# Side-chain swaps in a minibinder against the phosphoribosylaminoimidazole carboxylase ATPase subunit

The target was the phosphoribosylaminoimidazole carboxylase ATPase subunit from Epsilonproteobacteria, possibly a single domain of it.

Target sequence: MKNSNLFEIEQLPQIDSEIFETLIKHKNVTVKKIISNTLKTPQTFVQEEDEFVVLLKGCAKIEINGEIKKLKAGDWLFIPANTTHTLIKTKKTAVWLAVYIY

Starting binder sequence: NTKEYIIPLPGESGGPFIVRARASLENAYRAVVEILKKKIKKKEKEGKLDKNYKLLKKALKKYEKLLKEEEKKRKKKNQ

The two are predicted to dock like this:
């Protein structure tokens, strides 16, 4: 039976790592569920897609365009294409929903 | 579809600083060059010309060369 609840975690990634699960890939849109397990090593991303991302569980610190943002559950960001952003850390198990548009 | 490039850069401590780029190789190198320039500028401003600073400078030269090579390939292909 397919897991349809974003808060259900079937596979917890290792500490200081993330798992990406593609939920939908349709036309120019990709939707992913991301689980970050107590990320301590900053991860820097740049991609050609526009990204809407919402933090559903946990806390996170992200740097975008030289600005540090502290996120709690319910907070969202829009990250335009080719914008470098750094996930500095997450607390506990963080769950994200990300929508990529290209 | 777009390839993902994973580029380790000299980190302060606790391992390398990783850049994950889902873009063209040229744009991945461009992003790395900009990141390195910012980090180097910050170290120079703080007067912290340590081992990491030297590694960042070396990395910058490497990726500037790679970026120029990709730019030449693109321009030659478009002609």
């Amino acid at each position: 039976m397919k897991n349809s609840n974003l808060f259900e975690i079937e596979q917890l990634p290792q500490i200081d790592s993330e798992i990406f699960e593609t939920l939908i890939k349709h036309k120019n849109v990709t939707v992913k569920k991301i689980i970050s397990n107590t990320l301590k090593t900053p991860q820097t991303f740049v991609q050609e897609e526009d990204e809407f991302v919402v933090l559903l569980k946990g806390c996170a610190k992200i740097e975008i365009n030289g600005e540090i943002k502290k996120l709690k559950a319910g907070d969202w960001l829009f990250i335009p294409a080719n914008t470098t952003h750094t996930l500095i850390k997450t607390k506990k198990t963080a769950v994200w929903l990300a929508v990529y548009i290209y | 579809n777009t390839k993902e490039y994973i580029i380790p850069l000299p980190g302060e401590s606790g391992g390398p600083f990783i850049v994950r780029a889902r873009a063209s190789l040229e744009n991945a190198y461009r992003a790395v060059v900009e990141i390195l320039k910012k980090k180097i500028k910050k170290k120079e401003k703080e007067g912290k010309l340590d081992k990491n600073y030297k590694l960042l400078k070396k990395a910058l030269k490497k990726y500037e060369k790679l970026l120029k090579e990709e730019e030449k390939k693109r321009k030659k292909k478009n002609q």

All structures and binding outcomes here are predictions, with no experimental measurement behind them.

## The second strand and the helix

The V19→Q variant was predicted to be far less able to bind than its parent, the starting design. V19, in the binder's second strand, had packed against target T44, and with glutamine no reliable pose emerged. A compact, branched side chain probably suited this strand position better than a long polar one.

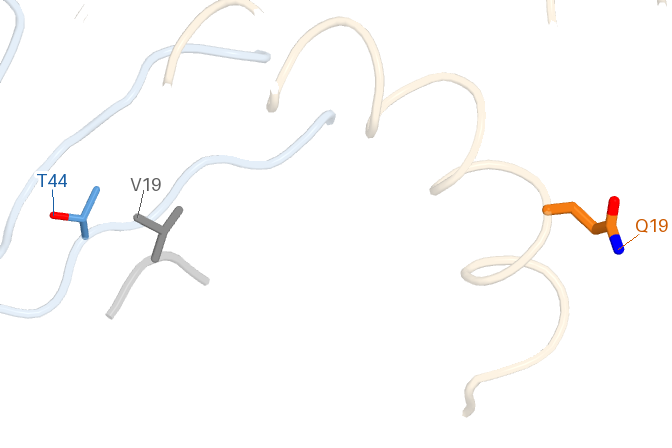
V19→Q laid onto the parent's pose near target T44, with the old side chain gray, the new one orange and target residues blue. These views use one predicted model apiece and draw its polar contacts as dashes; the text counts only contacts that most of the models share.

With R20→E, the binder underperformed the parent in predicted binding. R20 had formed backbone hydrogen bonds with target T44 and V46, as paired strands do, and had packed against target F45. The variant could not be placed with confidence. Glutamate has the same backbone groups, so the shorter side chain or reversed charge was the likely cause.

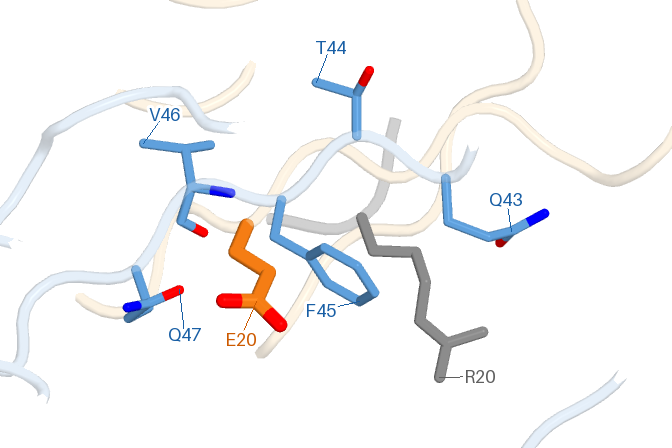
R20→E on the parent's pose, beside target residues Q43 to Q47.

R22→I was predicted to be unfavorable for binding and left the pose uncertain. R22 had made backbone hydrogen bonds with target V46 and E48, packed on Q47 and formed a salt bridge with E49, despite the like charge of target K32 nearby. Isoleucine suits strands but cannot form that salt bridge.

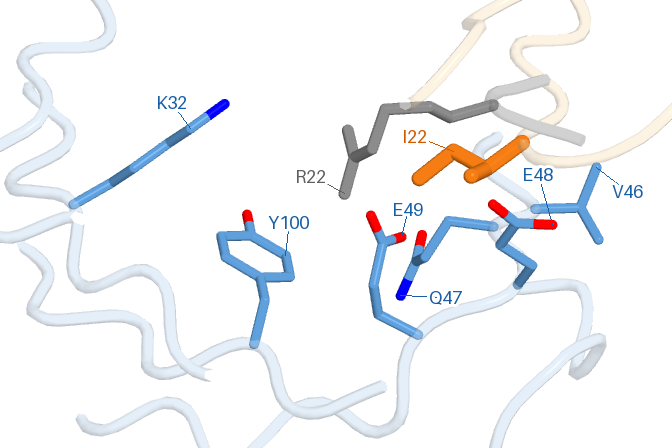
R22→I on the parent's pose, with target K32, V46 to E49 and Y100.

The A31→E variant was expected to bind more weakly than the parent. A31, in the binder's helix, had rested against target V46, and glutamate gave no dependable complex. A larger, charged group was probably hard to fit against this nonpolar side chain. The starting design remained the parent.

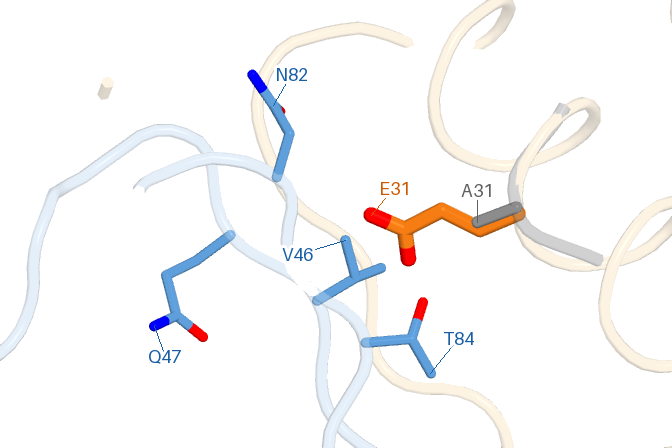
A31→E on the parent's pose, near target V46, Q47, N82 and T84.

The I18→V/A23→L variant was predicted to be better able to bind, and it became the parent. Binder I18 had only grazed target T44, whereas V18 formed a backbone hydrogen bond with it. A23 had just reached target E48, whereas L23 packed against V46, Q47 and E48. Binder A31 lost its packing on V46. Closer strand pairing and leucine's larger surface may both have helped, but neither swap was tried alone.

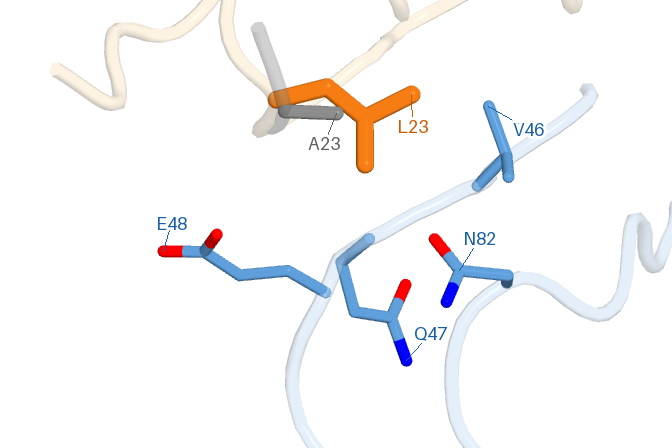
A23→L with target V46, Q47, E48 and N82.

With V19→Q/R22→M, predicted binding fell far below the parent's, and no convincing pose was found. The swaps removed the valine that packed on target T44 and the charge that paired with target E49. Glutamine at 19 had already been costly alone, so methionine's share could not be judged.

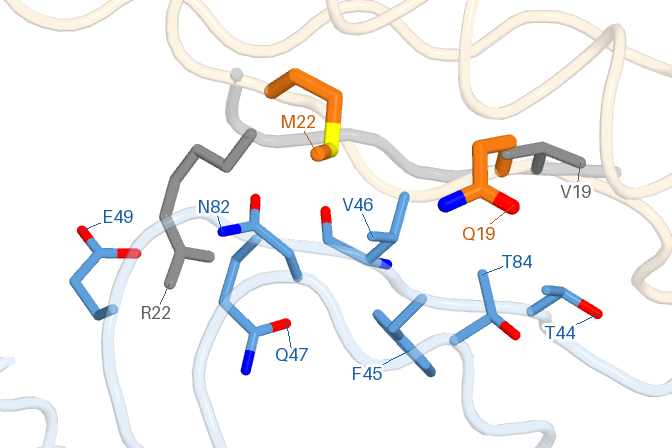
V19→Q/R22→M on the parent's pose, with target residues including T44, V46 and E49.

## The N-terminal region and the second strand

P8→V was computed to be favorable for binding and was carried forward. Neither residue, in the binder's first strand, made steady contact with the target, so contacts did not explain the gain. Valine restores a backbone NH and favors strands, which may have steadied the binder's own fold.

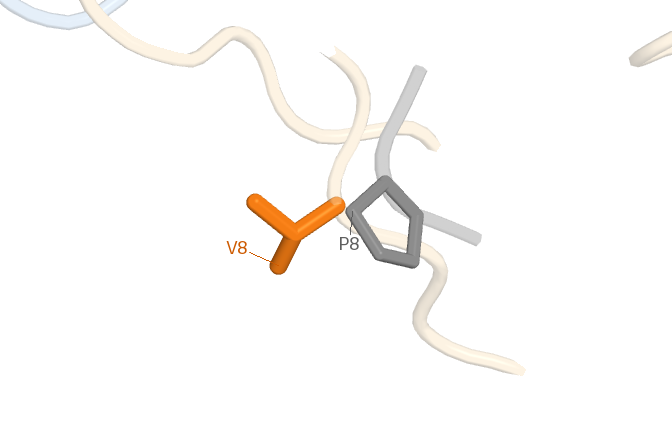
P8→V, with no target residue close enough to be drawn.

The N1→S/R22→P variant was expected to bind far more weakly than the parent and had no reliable pose. Binder N1 had only brushed target Y102, while R22 had kept its earlier contacts and now also packed on target Y100. Proline lacks both the charge and the backbone NH used in strand pairing, making it the likelier cause, though it was not isolated.

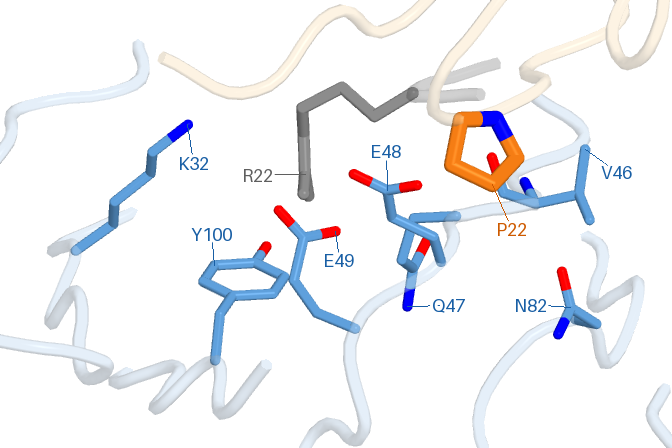
R22→P on the parent's pose, with target residues including K32, V46, E49 and Y100.

R22→Y was predicted to leave the binder far less able to bind, and the complex could not be modelled with confidence. Tyrosine offered ample surface for packing on target Q47 and Y100, but no positive charge for E49. Bulk alone apparently could not replace arginine.

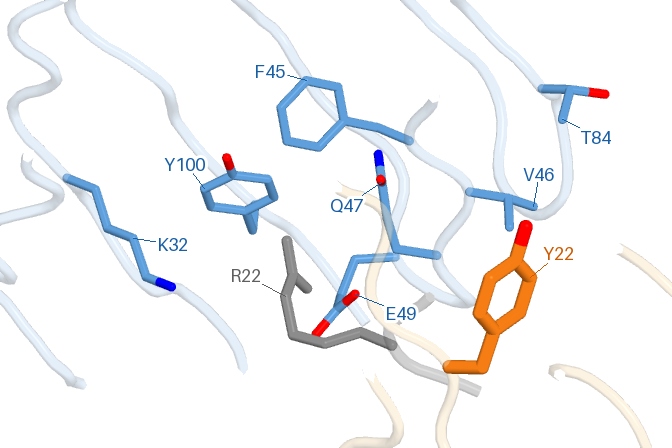
R22→Y on the parent's pose, with target residues including K32, Q47, E49 and Y100.

With F17→E, the binder outperformed the parent in predicted binding and replaced it. By this step, F17 in the second strand made only slight contact with target P42 and T44, whereas E17 packed against P42. The aromatic ring may have been poorly buried, leaving a position better suited to glutamate, which can pack through its methylene groups while its charge stays in water.

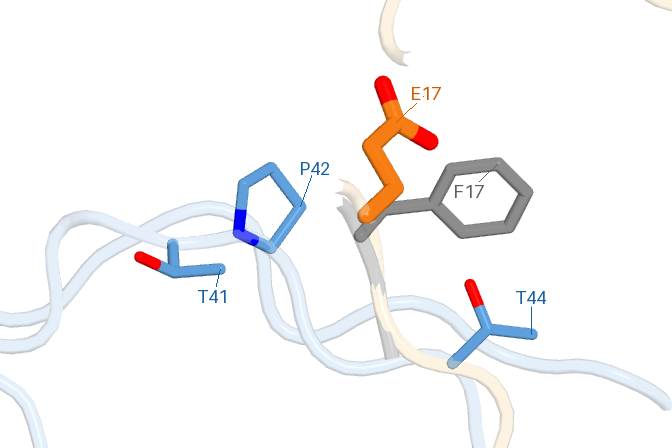
F17→E with target T41, P42 and T44.

N1→Q/A31→S was predicted to be unfavorable for binding and was not kept. The binder's first residue exchanged faint contacts with target E48 and Y102 for a faint one with K25. S31, like the alanine before it, scarcely reached target V46. These small changes did not explain the loss or show which swap caused it.

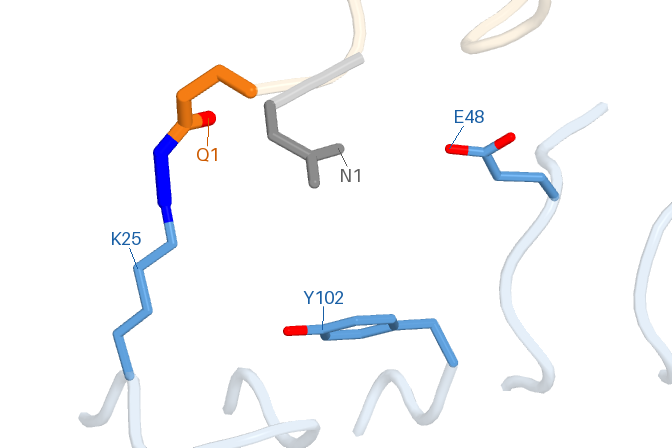
N1→Q with target K25, E48 and Y102.

## Along the target's P42–E49 segment

The R20→E variant, made this time on the current parent, was expected to bind far more weakly and again lacked a trustworthy pose. Besides pairing with target T44 and V46 and packing on F45, R20 had been hydrogen-bonded to target Q43. Glutamate probably could not match arginine's reach, its hydrogen-bond donors or its fit against an aromatic ring.

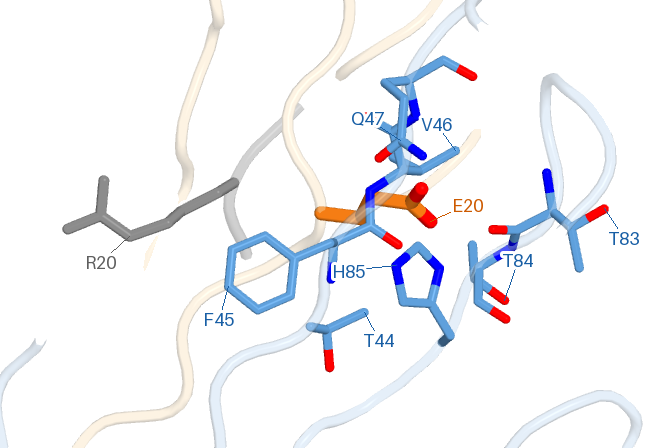
R20→E on the parent's pose, with target T44 to Q47 and T83 to H85.

R22→N was predicted to leave the binder far less able to bind. The binder adopted a different pose, in which N22 had no steady target contact. A short, neutral amide could not replace the salt bridge to target E49, which suggested that arginine helped hold the strand in place.

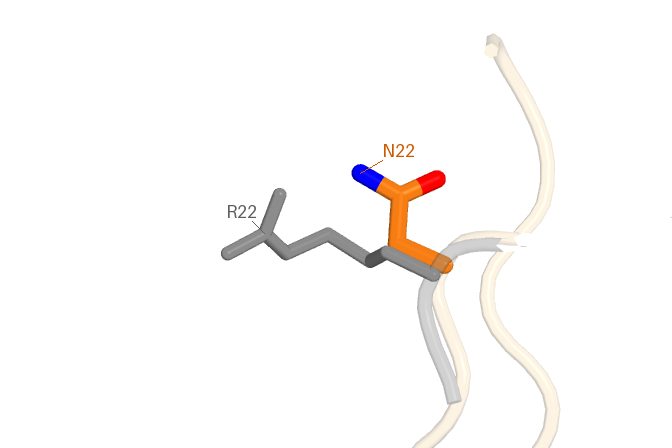
R22→N with the old binder laid onto the new pose, and no target residue close enough to be drawn.

With R20→K/R22→Q, the binder fell far short of the parent in predicted binding, and its placement was uncertain. Lysine kept a positive charge at the position that had contacted target Q43 and F45, but glutamine removed the one paired with E49. Since changing R22 alone could cause a loss this large, the step did not show whether lysine was acceptable at 20.

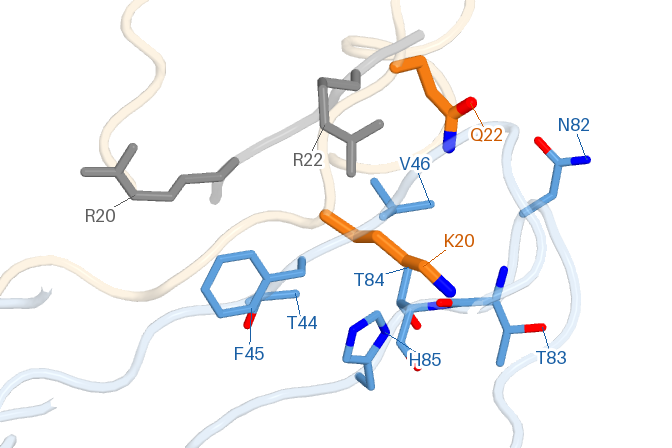
R20→K/R22→Q on the parent's pose, with target residues including T44, F45 and V46.

R22→I, repeated on the current parent, was computed to be strongly unfavorable for binding. Once more, no dependable pose replaced the arginine's contacts with target V46 through E49. The swaps kept since the first attempt had evidently not made this residue dispensable.

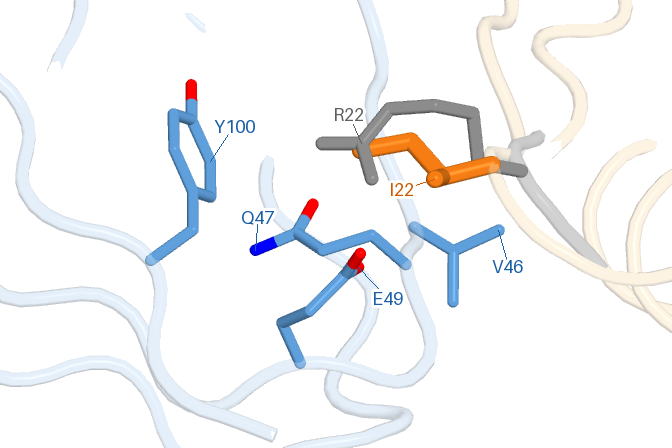
R22→I with target V46, Q47, E49 and Y100.

The P16→E variant was expected to bind on par with the parent, which was retained. P16, toward the start of the binder's second strand, had lightly touched target T41 and P42, and E16 grazed only T41. So peripheral a position probably had little influence on the interface.

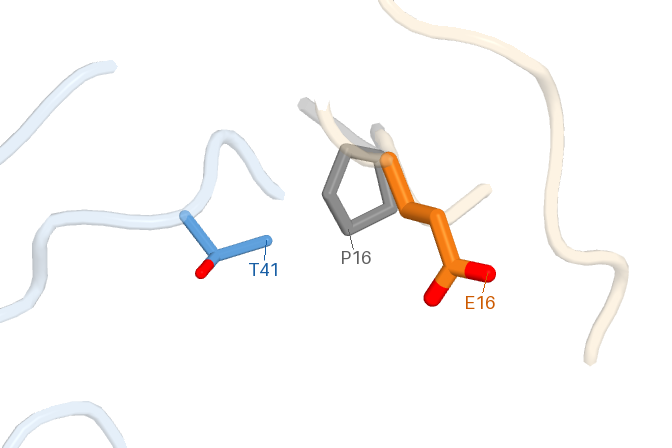
P16→E with target T41.

The R20→W/R22→A variant was predicted to be far less able to bind and gave no credible pose. Tryptophan might in principle have packed on target F45, but alanine offered neither a charge for E49 nor much surface for Q47. With both arginines gone, tryptophan's own effect remained unknown.

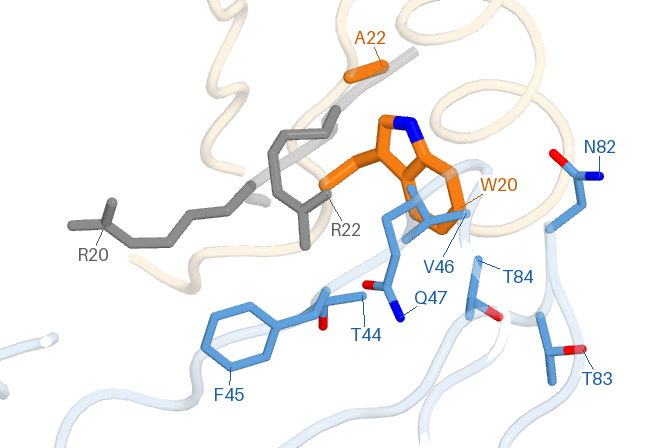
R20→W/R22→A on the parent's pose, with target residues including T44, F45, V46 and Q47.

With A21→L/A31→S, the binder outperformed the parent in predicted binding, and both swaps were kept. Both alanines had made only marginal contact with target V46, whereas L21 in the strand and S31 in the helix both packed against it. Elsewhere, binder E17 gained a hydrogen bond to target T44, V19 regained packing on T44, and R20 packed on target F20. Fuller burial of V46 plausibly helped. Neither swap was isolated, however, and A31→S had earlier been part of a pair that fared worse.

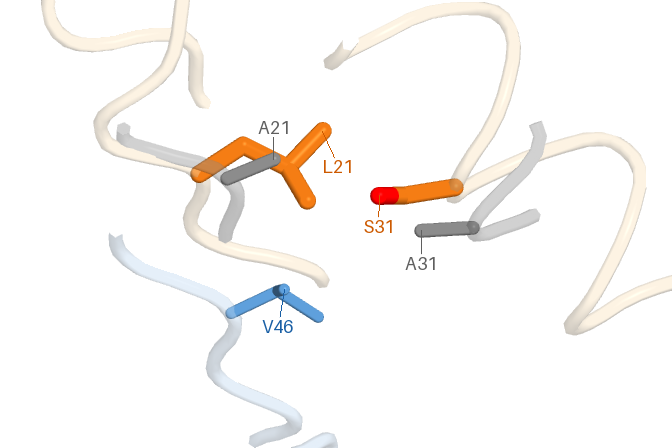
A21→L/A31→S with target V46.

## The interface as a whole

The best design carried P8→V/F17→E/I18→V/A21→L/A23→L/A31→S. Its interface was modelled with confidence, and its predicted binding was far better than that of the starting design.

Final binder sequence: NTKEYIIVLPGESGGPEVVRLRLSLENAYRSVVEILKKKIKKKEKEGKLDKNYKLLKKALKKYEKLLKEEEKKRKKKNQ

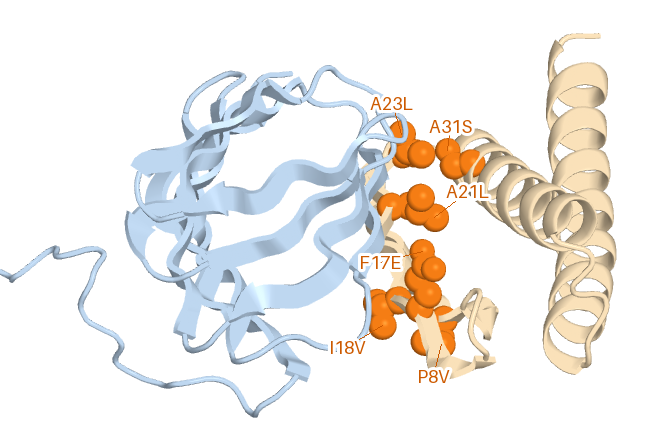
The final complex, with the target pale blue, the binder pale orange and side chains that differ from the start shown as orange spheres.

The predictions favored a binder strand paired with the target's P42–E48 segment, through backbone hydrogen bonds from binder V18, R20 and R22. Arginine was preferred at 22, where it formed a salt bridge with target E49 despite nearby K32, and every variant that replaced it fared worse. Arginine was also preferred at 20, against target F20 and F45, although only glutamate was tried there alone.

Around target V46, the predictions favored leucines at binder positions 21 and 23 and a small residue at 31, with the caveat that the kept swaps came in pairs. Near target P42 and T44, they favored glutamate over phenylalanine at 17 and compact valines at 18 and 19. Valine was also preferred to proline at 8, away from the interface. Binder T2 contacted target E48 and binder I35 packed on target T84, but neither was varied.

The changes to avoid, on these predictions, were removing the arginine at 22, reversing the charge at 20, placing glutamine at 19 and putting glutamate at 31, next to target V46.